Scientist: The target is an EthD domain-containing protein from Pseudomonadota.

Target sequence: MIKVIGLIKRRPDMTRQQFKDYWLNEHSKLERASLQKNPVQRIVVNFVEDNLVDEAPFDGMVEIYYASIEDMRHQWSSGHDGTMKADEANFCDPNFRIFFLAEEVEIGRKPIP

Starting minibinder: SVLDEEDFELLVKILKRNLQNVKESIDKLKNEKLSPEQRREIRRYVKKVLANALEYIKKYGVGEDDFDFEELDKVIKEYKKIAKEDEEKNQ

This is the structural model for those sequences.
């Protein structure tokens, strides 16, 4: 599978809890609809819980999986992101949108007993 | 760029919510004690959301029957007034 990573900063004046609540209760409805009608295979959202070193300059990270690079490029080039992108203004900083294609390489794995 | 009826109705609903969020942000700029950095972040948010709303209205053919353009114009003018006042105060 091919993965796109999005780094998301919360809307000004929103707490991290409000940001998380909106994503899970409202924005997720659009994401579930996208899984049914677009070539998106999996969507995983990671919320920043605590900073282990310096403060992260974002509040969430989304992972979007596609079956192939062709599927990904078709979706990102088609411009059919209107409702999803518009909804971002309800919980995201529209001036902080970082999305990139990721090369995922597993370095190792501890065997599960 | 053409949305089906369900997606168009959803877009209009989202744009109305965006405008309400902008109005709340403007109210905070007018009525709350905010640091210069907080004001800058909120102004940048408001500016971008308004610009995006205008882009979506044009791109997807949102009409006067769908959205209150007079209210949008009023909000844009109010934002511009606040931004000018803040610039004069170096905030």
């Amino acid at each position: 599978m091919i993965k796109v990573i999005g780094l998301i900063k919360r809307r000004p004046d929103m707490t991290r809890q409000q940001f998380k609540d909106y994503w899970l209760n409202e924005h997720s409805k659009l994401e579930r609809a996208s899984l049914q009608k677009n070539p998106v295979q999996r969507i995983v959202v990671n919320f920043v819980e605590d900073n282990l070193v310096d403060e992260a300059p974002f509040d969430g990270m989304v992972e979007i999986y596609y079956a192939s690079i062709e599927d990904m490029r078709h979706q990102w080039s088609s411009g059919h992101d209107g409702t999803m992108k518009a909804d971002e203004a309800n919980f995201c900083d529209p001036n902080f949108r970082i999305f990139f294609l990721a090369e995922e390489v597993e370095i190792g794995r501890k065997p599960i007993p | 760029s053409v949305l089906d009826e369900e997606d168009f109705e959803l877009l209009v609903k989202i744009l109305k919510r965006n405008l309400q969020n902008v109005k709340e942000s403007i109210d905070k700029l007018k009525n709350e004690k905010l640091s210069p950095e907080q004001r800058r972040e909120i102004r940048r948010y408001v500016k971008k959301v308004l610009a995006n709303a205008l882009e979506y209205i044009k791109k997807y053919g949102v009409g006067e029957d769908d959205f209150d353009f007079e209210e949008l114009d009023k909000v844009i003018k109010e934002y511009k007034k606040i931004a000018k006042e803040d610039e004069e105060k170096n905030q």

Colleague: All structures and binding effects here are computed rather than measured, and may be mistaken.

Scientist: The first round is Arg43→Ile, in the binder's second helix, where the arginine has no lasting contact with the target. What happens?

Colleague: It is predicted to be tolerated, with essentially no change, so the starting design remains the template. Isoleucine makes no lasting contact either. Elsewhere, binder Ser25 gains a hydrogen bond to target Asp13, while binder Arg17 loses one to target Tyr22.

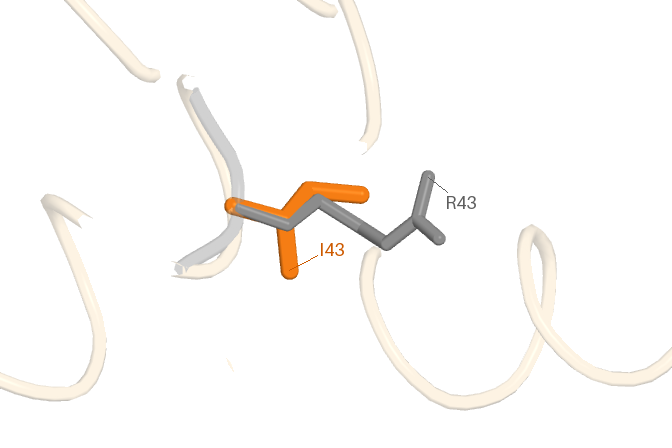
Arg43→Ile, with the old side chain gray and the new one orange; target residues, blue in close-ups, are too distant to appear. Dashes in these pictures mark polar contacts in a single prediction; the text follows the consensus of the predictions, so the two can differ.

Scientist: Next come Asp7→Tyr, Leu10→His and Arg17→His in the first helix. Asp7 forms a salt bridge with the target's Lys37, Leu10 rests against its Leu30, and Arg17 hydrogen-bonds to its Tyr22 and lies against its Asn90.

Colleague: The combination is predicted to be damaging. Tyr7 lies against Lys37 and makes a backbone hydrogen bond with target Thr83, while binder Glu6 takes over the salt bridge. His10 only grazes Leu30 and Thr83, and His17 keeps Asn90 but loses Tyr22. Poorer packing and the missing bond may both contribute.

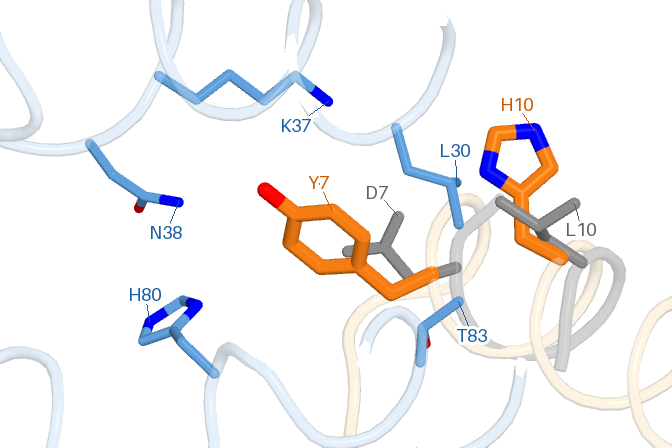
Asp7→Tyr and Leu10→His, with target residues including Leu30, Lys37 and Thr83.

Scientist: What about Arg17→Val, Lys28→Arg and Val49→Phe? Arg17 meets the target's Tyr22 and Asn90, Lys28 in the first helix pairs with its Asp13, and Val49 in the second sits against its Ala89.

Colleague: Together they are predicted to be severely damaging. The binder cannot be placed reliably, so there are no new contacts to read. Valine may be too short or phenylalanine too bulky, but no substitution can be singled out.

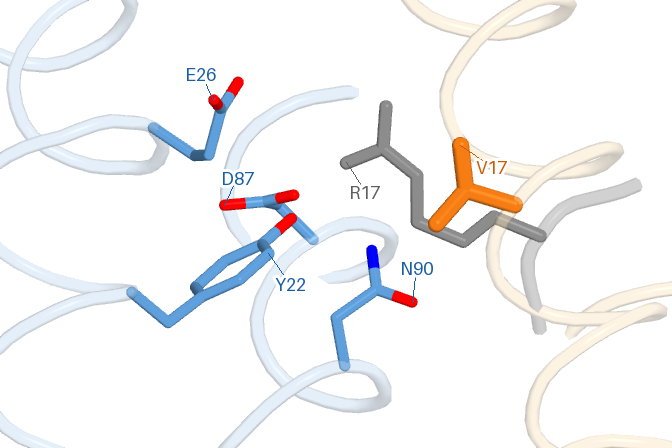
Arg17→Val, with target residues Tyr22, Glu26, Asp87 and Asn90.

Scientist: And Tyr45→Arg alone? This second-helix tyrosine nestles against the target's Arg11, Pro12 and Pro94, and hydrogen-bonds to the backbone of its Ala89.

Colleague: That is predicted to be highly damaging, leaving no dependable model of the complex. Prolines pack well against aromatic rings, and a flexible, positive side chain probably makes a poor replacement, especially beside Arg11.

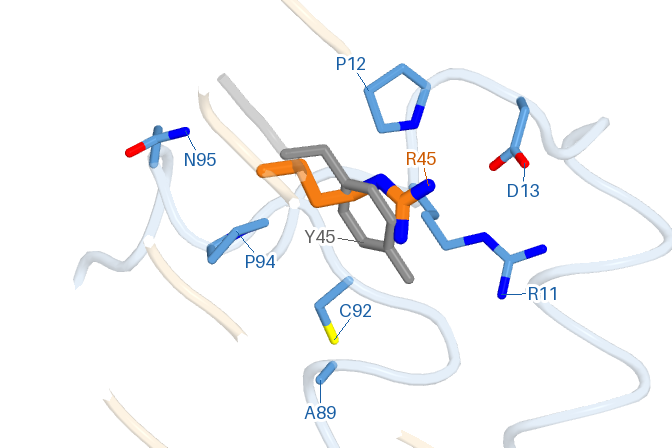
Tyr45→Arg, with target residues including Arg11, Pro12, Ala89 and Pro94.

Scientist: How does Ile14→Leu fare? In the first helix, Ile14 leans on the target's Thr83, Ala86 and Asp87.

Colleague: The swap is predicted to be tolerated, with no appreciable difference, and the template stands. Leucine covers the same residues, suggesting that this helical patch accepts either shape of a medium-sized hydrophobic side chain.

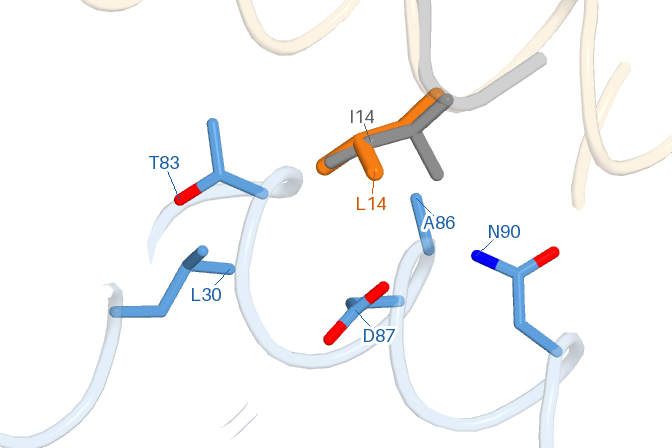
Ile14→Leu, with target residues including Thr83, Ala86 and Asp87.

Scientist: Now take Asp7→Glu, Asn18→Arg and Tyr45→His. Asp7 pairs with target Lys37, Asn18 in the first helix hydrogen-bonds to the backbone of target Ala86, and Tyr45 sits among the target's Arg11, Pro12, Ala89 and Pro94.

Colleague: This set is predicted to be very damaging, and the binder's position becomes uncertain. Histidine may not reach as far as tyrosine, and arginine may be too long to replace the asparagine's bond, though their effects cannot be separated.

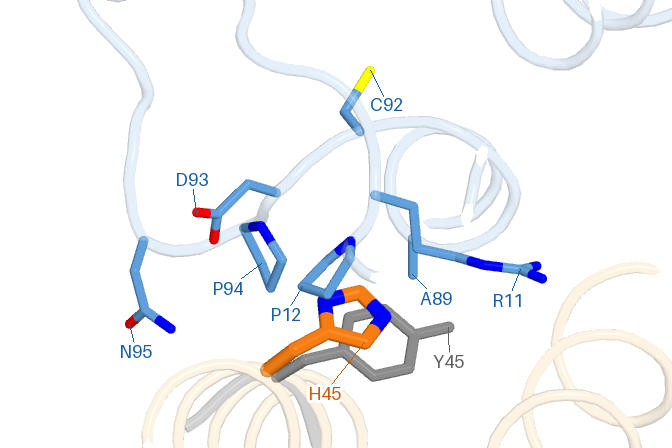
Tyr45→His, overlaid on the earlier design's pose, with target residues including Arg11, Pro12, Ala89 and Pro94.

Scientist: What of Arg44→Leu in the second helix? Arg44 lies against the target's Asn95 and makes a backbone hydrogen bond with it.

Colleague: Leucine is predicted to be tolerated, a neutral change that is not kept. The packing goes but the backbone bond survives, so the arginine side chain seems to add little.

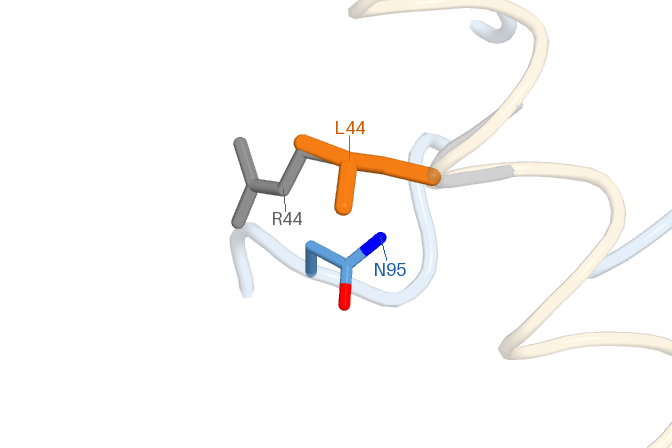
Arg44→Leu, with target residue Asn95.

Scientist: Suppose the substitution is Tyr45→Ile, replacing the ring that touches the target's Arg11, Pro12 and Pro94 and the hydroxyl directed at its Ala89.

Colleague: It is predicted to be severely damaging, with no trustworthy placement of the binder. Hydrophobicity alone seems insufficient, as isoleucine offers neither a flat face nor a side-chain hydrogen bond.

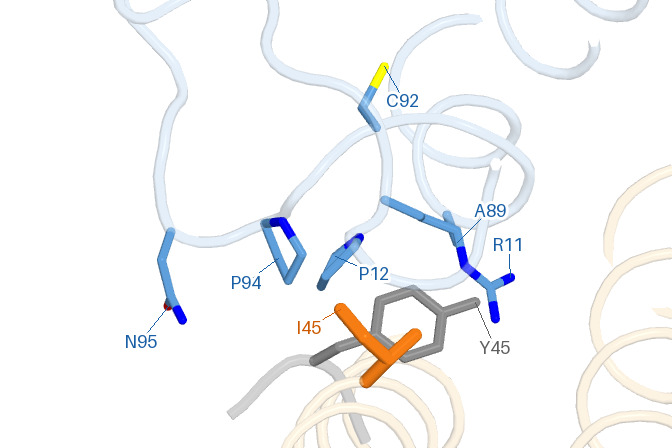
Tyr45→Ile, with target residues including Arg11, Pro12, Ala89 and Pro94.

Scientist: Then Glu41→Tyr, Tyr45→Phe and Val49→Phe, all along the second helix? Glu41 touches target Pro12, Tyr45 bonds to target Ala89 beside the prolines, and Val49 also contacts Ala89.

Colleague: The trio is predicted to be heavily damaging, and no convincing complex emerges. Added bulk could crowd this face, or the missing hydroxyl at position 45 could be responsible; this round cannot tell which.

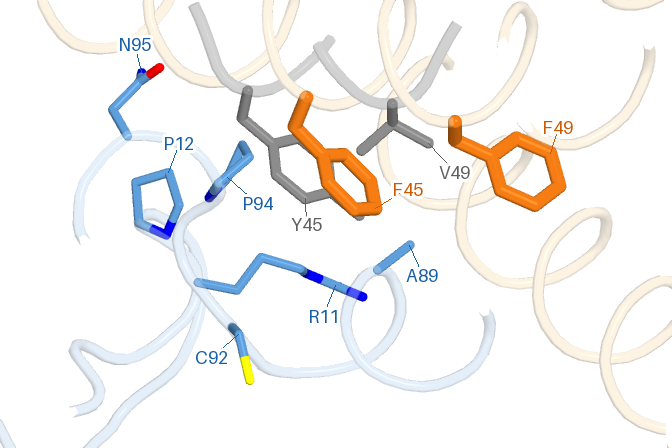
Tyr45→Phe and Val49→Phe, with target residues including Arg11, Pro12, Ala89 and Pro94.

Scientist: What does Lys28→Arg do on its own? The lysine rests against the target's Asp13 and forms a salt bridge with it.

Colleague: It is predicted to be strongly advantageous, and this design becomes the template. Arginine keeps the salt bridge, though not the packing, and its guanidinium group may meet the carboxylate with better geometry. Elsewhere, binder Arg17 gains a hydrogen bond to target Asn90 and binder Asp7 a backbone bond with target Thr83, while binder Leu10 slips off target Leu30. The benefit may therefore involve a wider settling of the interface. It also suggests that the earlier trio containing this substitution suffered from its other members.

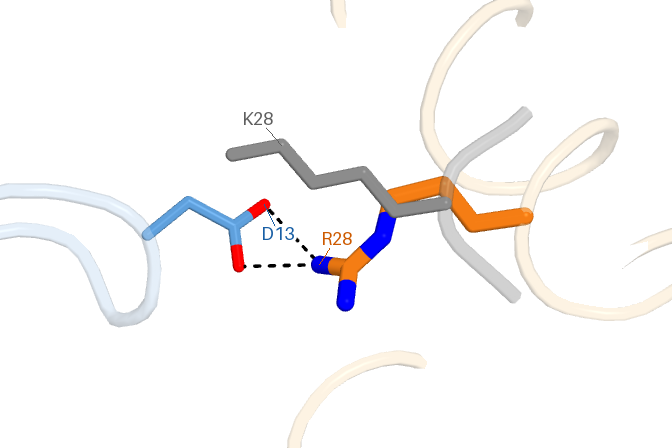
Lys28→Arg, with target residue Asp13.

Scientist: On that template, how about Tyr45→Phe alone? The tyrosine still contacts the target's Arg11, Pro12 and Pro94 and bonds to its Ala89 backbone.

Colleague: This is predicted to be very damaging. Phenylalanine preserves the ring contacts but cannot make the hydrogen bond. Binder Leu10 regains target Leu30, but the binder's Val2, Leu3 and Asp7 lose their contacts with the target's Gly79, His80 and Thr83, respectively. Since only the hydroxyl is removed, its bond probably helps anchor the whole binder.

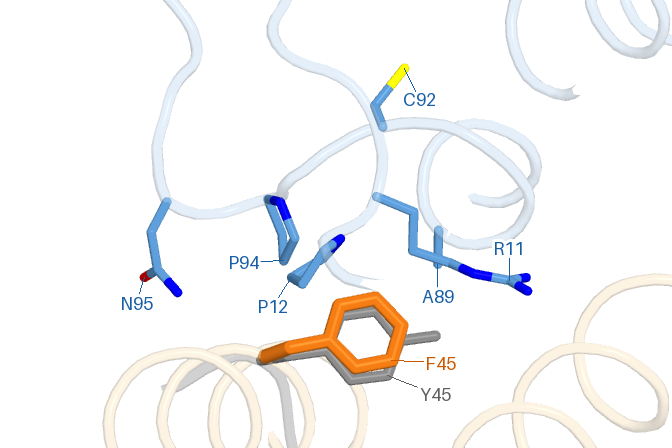
Tyr45→Phe, with target residues including Arg11, Pro12, Ala89 and Pro94.

Scientist: And Ser25→Ala? That first-helix serine has no persistent target contact in the template.

Colleague: Alanine is predicted to be highly damaging. It makes no persistent contact either. Binder Leu10 returns to target Leu30, while the binder's Val2, Leu3 and Asp4 let go of the target's Gly79, His80 and Lys37. The local contacts do not explain so large an effect.

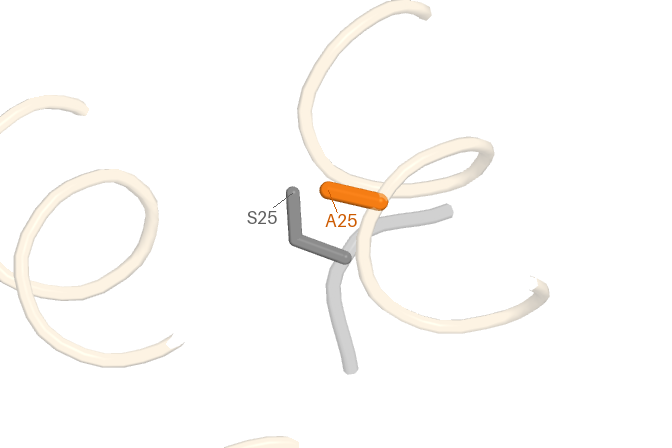
Ser25→Ala, with no target residue near enough to be drawn.

Scientist: Consider Leu11→Lys, Arg17→Ile and Asn52→Tyr. Leu11 in the first helix brushes the target's Gly82, Thr83 and Ala86, Arg17 lies against and bonds to its Asn90, and Asn52 in the second helix skims its Pro94.

Colleague: They are predicted to be severely damaging as a group, and the binding arrangement is unresolved. Isoleucine cannot supply arginine's hydrogen bond, but the new charge or the larger ring could matter just as much.

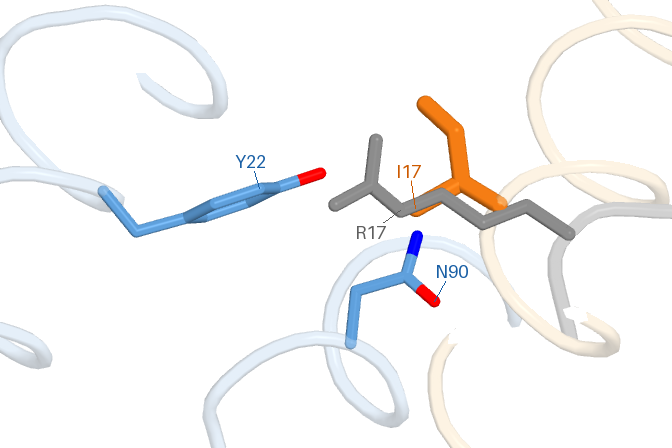
Arg17→Ile, with target residues Tyr22 and Asn90.

Scientist: What about Lys74→Arg, in the third helix, where the lysine makes no sustained contact with the target?

Colleague: That is predicted to be tolerated, leaving matters about level and the template unchanged. Arginine keeps the charge and likewise stays clear of the target, which probably explains the indifference.

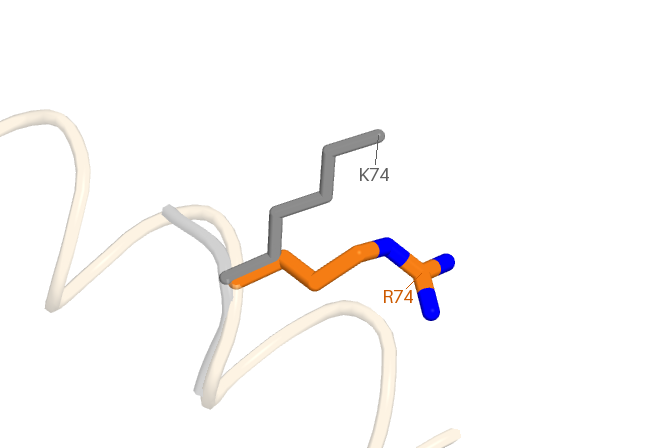
Lys74→Arg, with no target residue within drawing range.

Scientist: How does Lys48→Met compare? This second-helix lysine lies along the target's Pro94 and Asn95.

Colleague: The substitution is predicted to be strongly damaging. Methionine retains Pro94 but loses Asn95, and the binder's Val2, Leu3 and Asp4 also lose their target contacts. Lysine may suit this loop because it combines a hydrocarbon stem for the proline with a charged tip compatible with the polar asparagine.

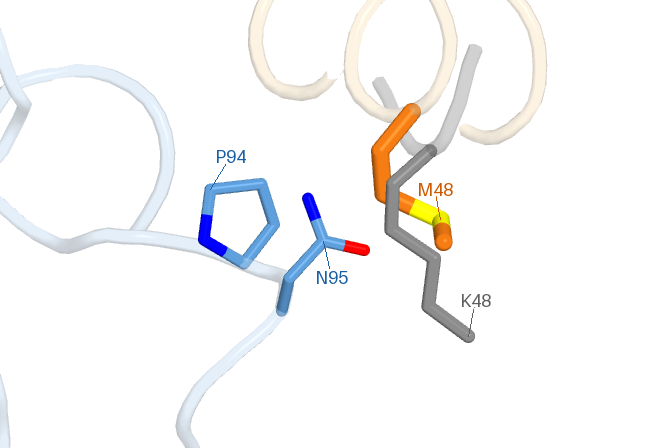
Lys48→Met, with target residues Pro94 and Asn95.

Scientist: Next are Arg17→Tyr, Glu41→Met and Arg44→Ser. The original residues contact the target's Asn90, Pro12 and Asn95, respectively.

Colleague: Jointly they are predicted to be very damaging, with no credible docked arrangement. Position 44 has already accepted leucine, and every set altering Arg17 so far has fared poorly. That casts suspicion on the tyrosine without isolating it.

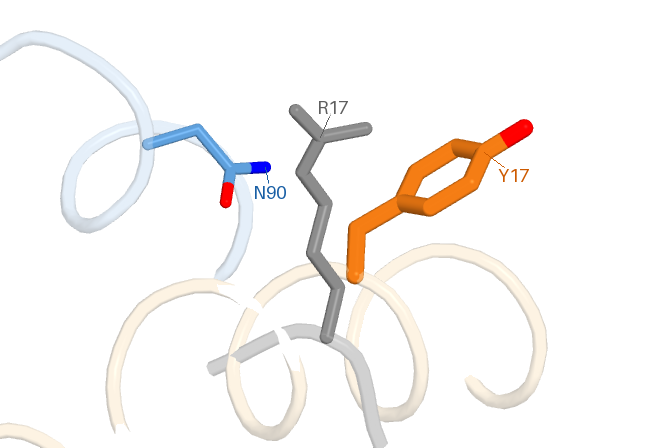
Arg17→Tyr, with target residue Asn90.

Scientist: And Leu10→Ala, Arg17→Glu and Val49→Ala? Leu10 now only grazes the target's Leu30 and Thr83, Arg17 bonds to its Asn90, and Val49 sits against its Ala89.

Colleague: These are predicted to be plainly damaging. Glu17 still touches Asn90, but loses the hydrogen bond and brings negative charge close to target Asp87. Both alanines make only glancing contact. The binder's Asn18 and Ser25 gain hydrogen bonds, while its Val2, Leu3 and Asp7 lose contacts. Charge repulsion and thinner packing are both plausible causes.

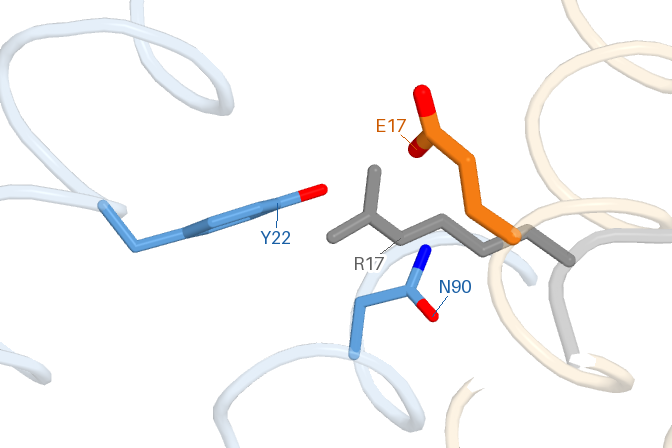
Arg17→Glu, with target residues Tyr22 and Asn90.

Scientist: What follows from Leu10→Ile, Asp65→Lys and Asp73→Lys? Leu10 lightly brushes the target's Leu30 and Thr83, while Asp65 in a loop and Asp73 in the third helix have no lasting target contact.

Colleague: The combination is predicted to be advantageous, and it becomes the template. Ile10 settles against Thr83, although binder Asp7 loses its backbone bond there. Neither lysine makes a steady target contact. Isoleucine's branch near the backbone may fit better, or the binder's reduced negative charge may help, so the credit belongs to the set.

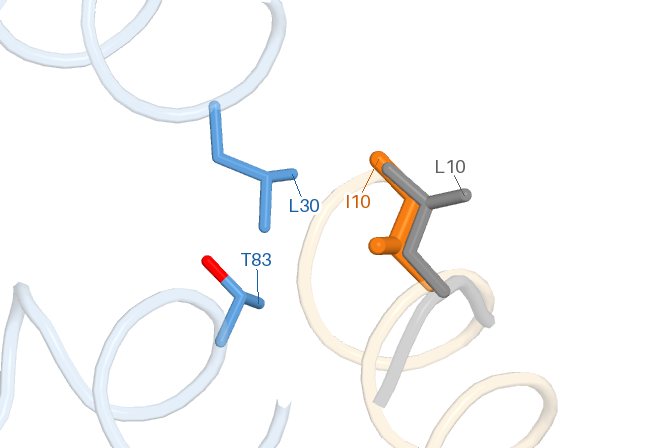
Leu10→Ile, with target residues Leu30 and Thr83.

Scientist: Which design comes out best overall?

Colleague: That one, carrying Leu10→Ile, Lys28→Arg, Asp65→Lys and Asp73→Lys. It is predicted to bind far better than the starting design, with a confidently modelled interface.

Final sequence: SVLDEEDFEILVKILKRNLQNVKESIDRLKNEKLSPEQRREIRRYVKKVLANALEYIKKYGVGEKDFDFEELKKVIKEYKKIAKEDEEKNQ

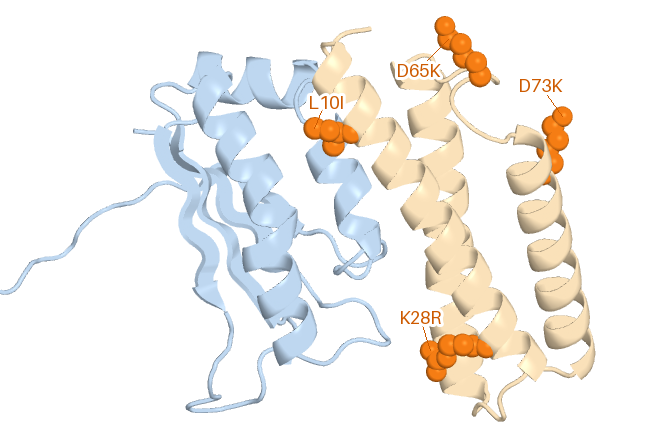
The final complex, with the target pale blue, the binder pale orange and side chains that differ from the start as orange spheres.

Scientist: So what does this target want from a binder?

Colleague: The predictions most clearly favor tyrosine at binder position 45, with its ring against the target's Arg11 and Pro94 and its hydroxyl bonded to the Ala89 backbone. Nearby, they favor lysine at 48 along target Pro94 and Asn95. The best design also keeps a compact valine at 49 against target Ala89, and Tyr56 and Tyr60 against target Ala86 and Gly82.

On the first helix, they favor medium-sized hydrophobic side chains around target Thr83: isoleucine at 10, and isoleucine or leucine at 14. The binder's Arg17 and Asn21 hydrogen-bond to target Asn90, and its Asn18 to the Ala86 backbone. At the binder's amino end, Val2 and Leu3 cover target His80, while Asp4 and Asp7 pair with target Lys37. Arginine is favored over lysine at 28, although its salt bridge with target Asp13 is not a steady feature of the final model.

Positions 43, 44 and 74 appear to allow some freedom. The predictions argue against replacing Tyr45, even with phenylalanine, and against methionine at 48 or alanine at 25. More tentatively, since these are only tried in groups, they disfavor a bulky ring at 49 and replacing Arg17, including with an acidic side chain beside the target's Asp87.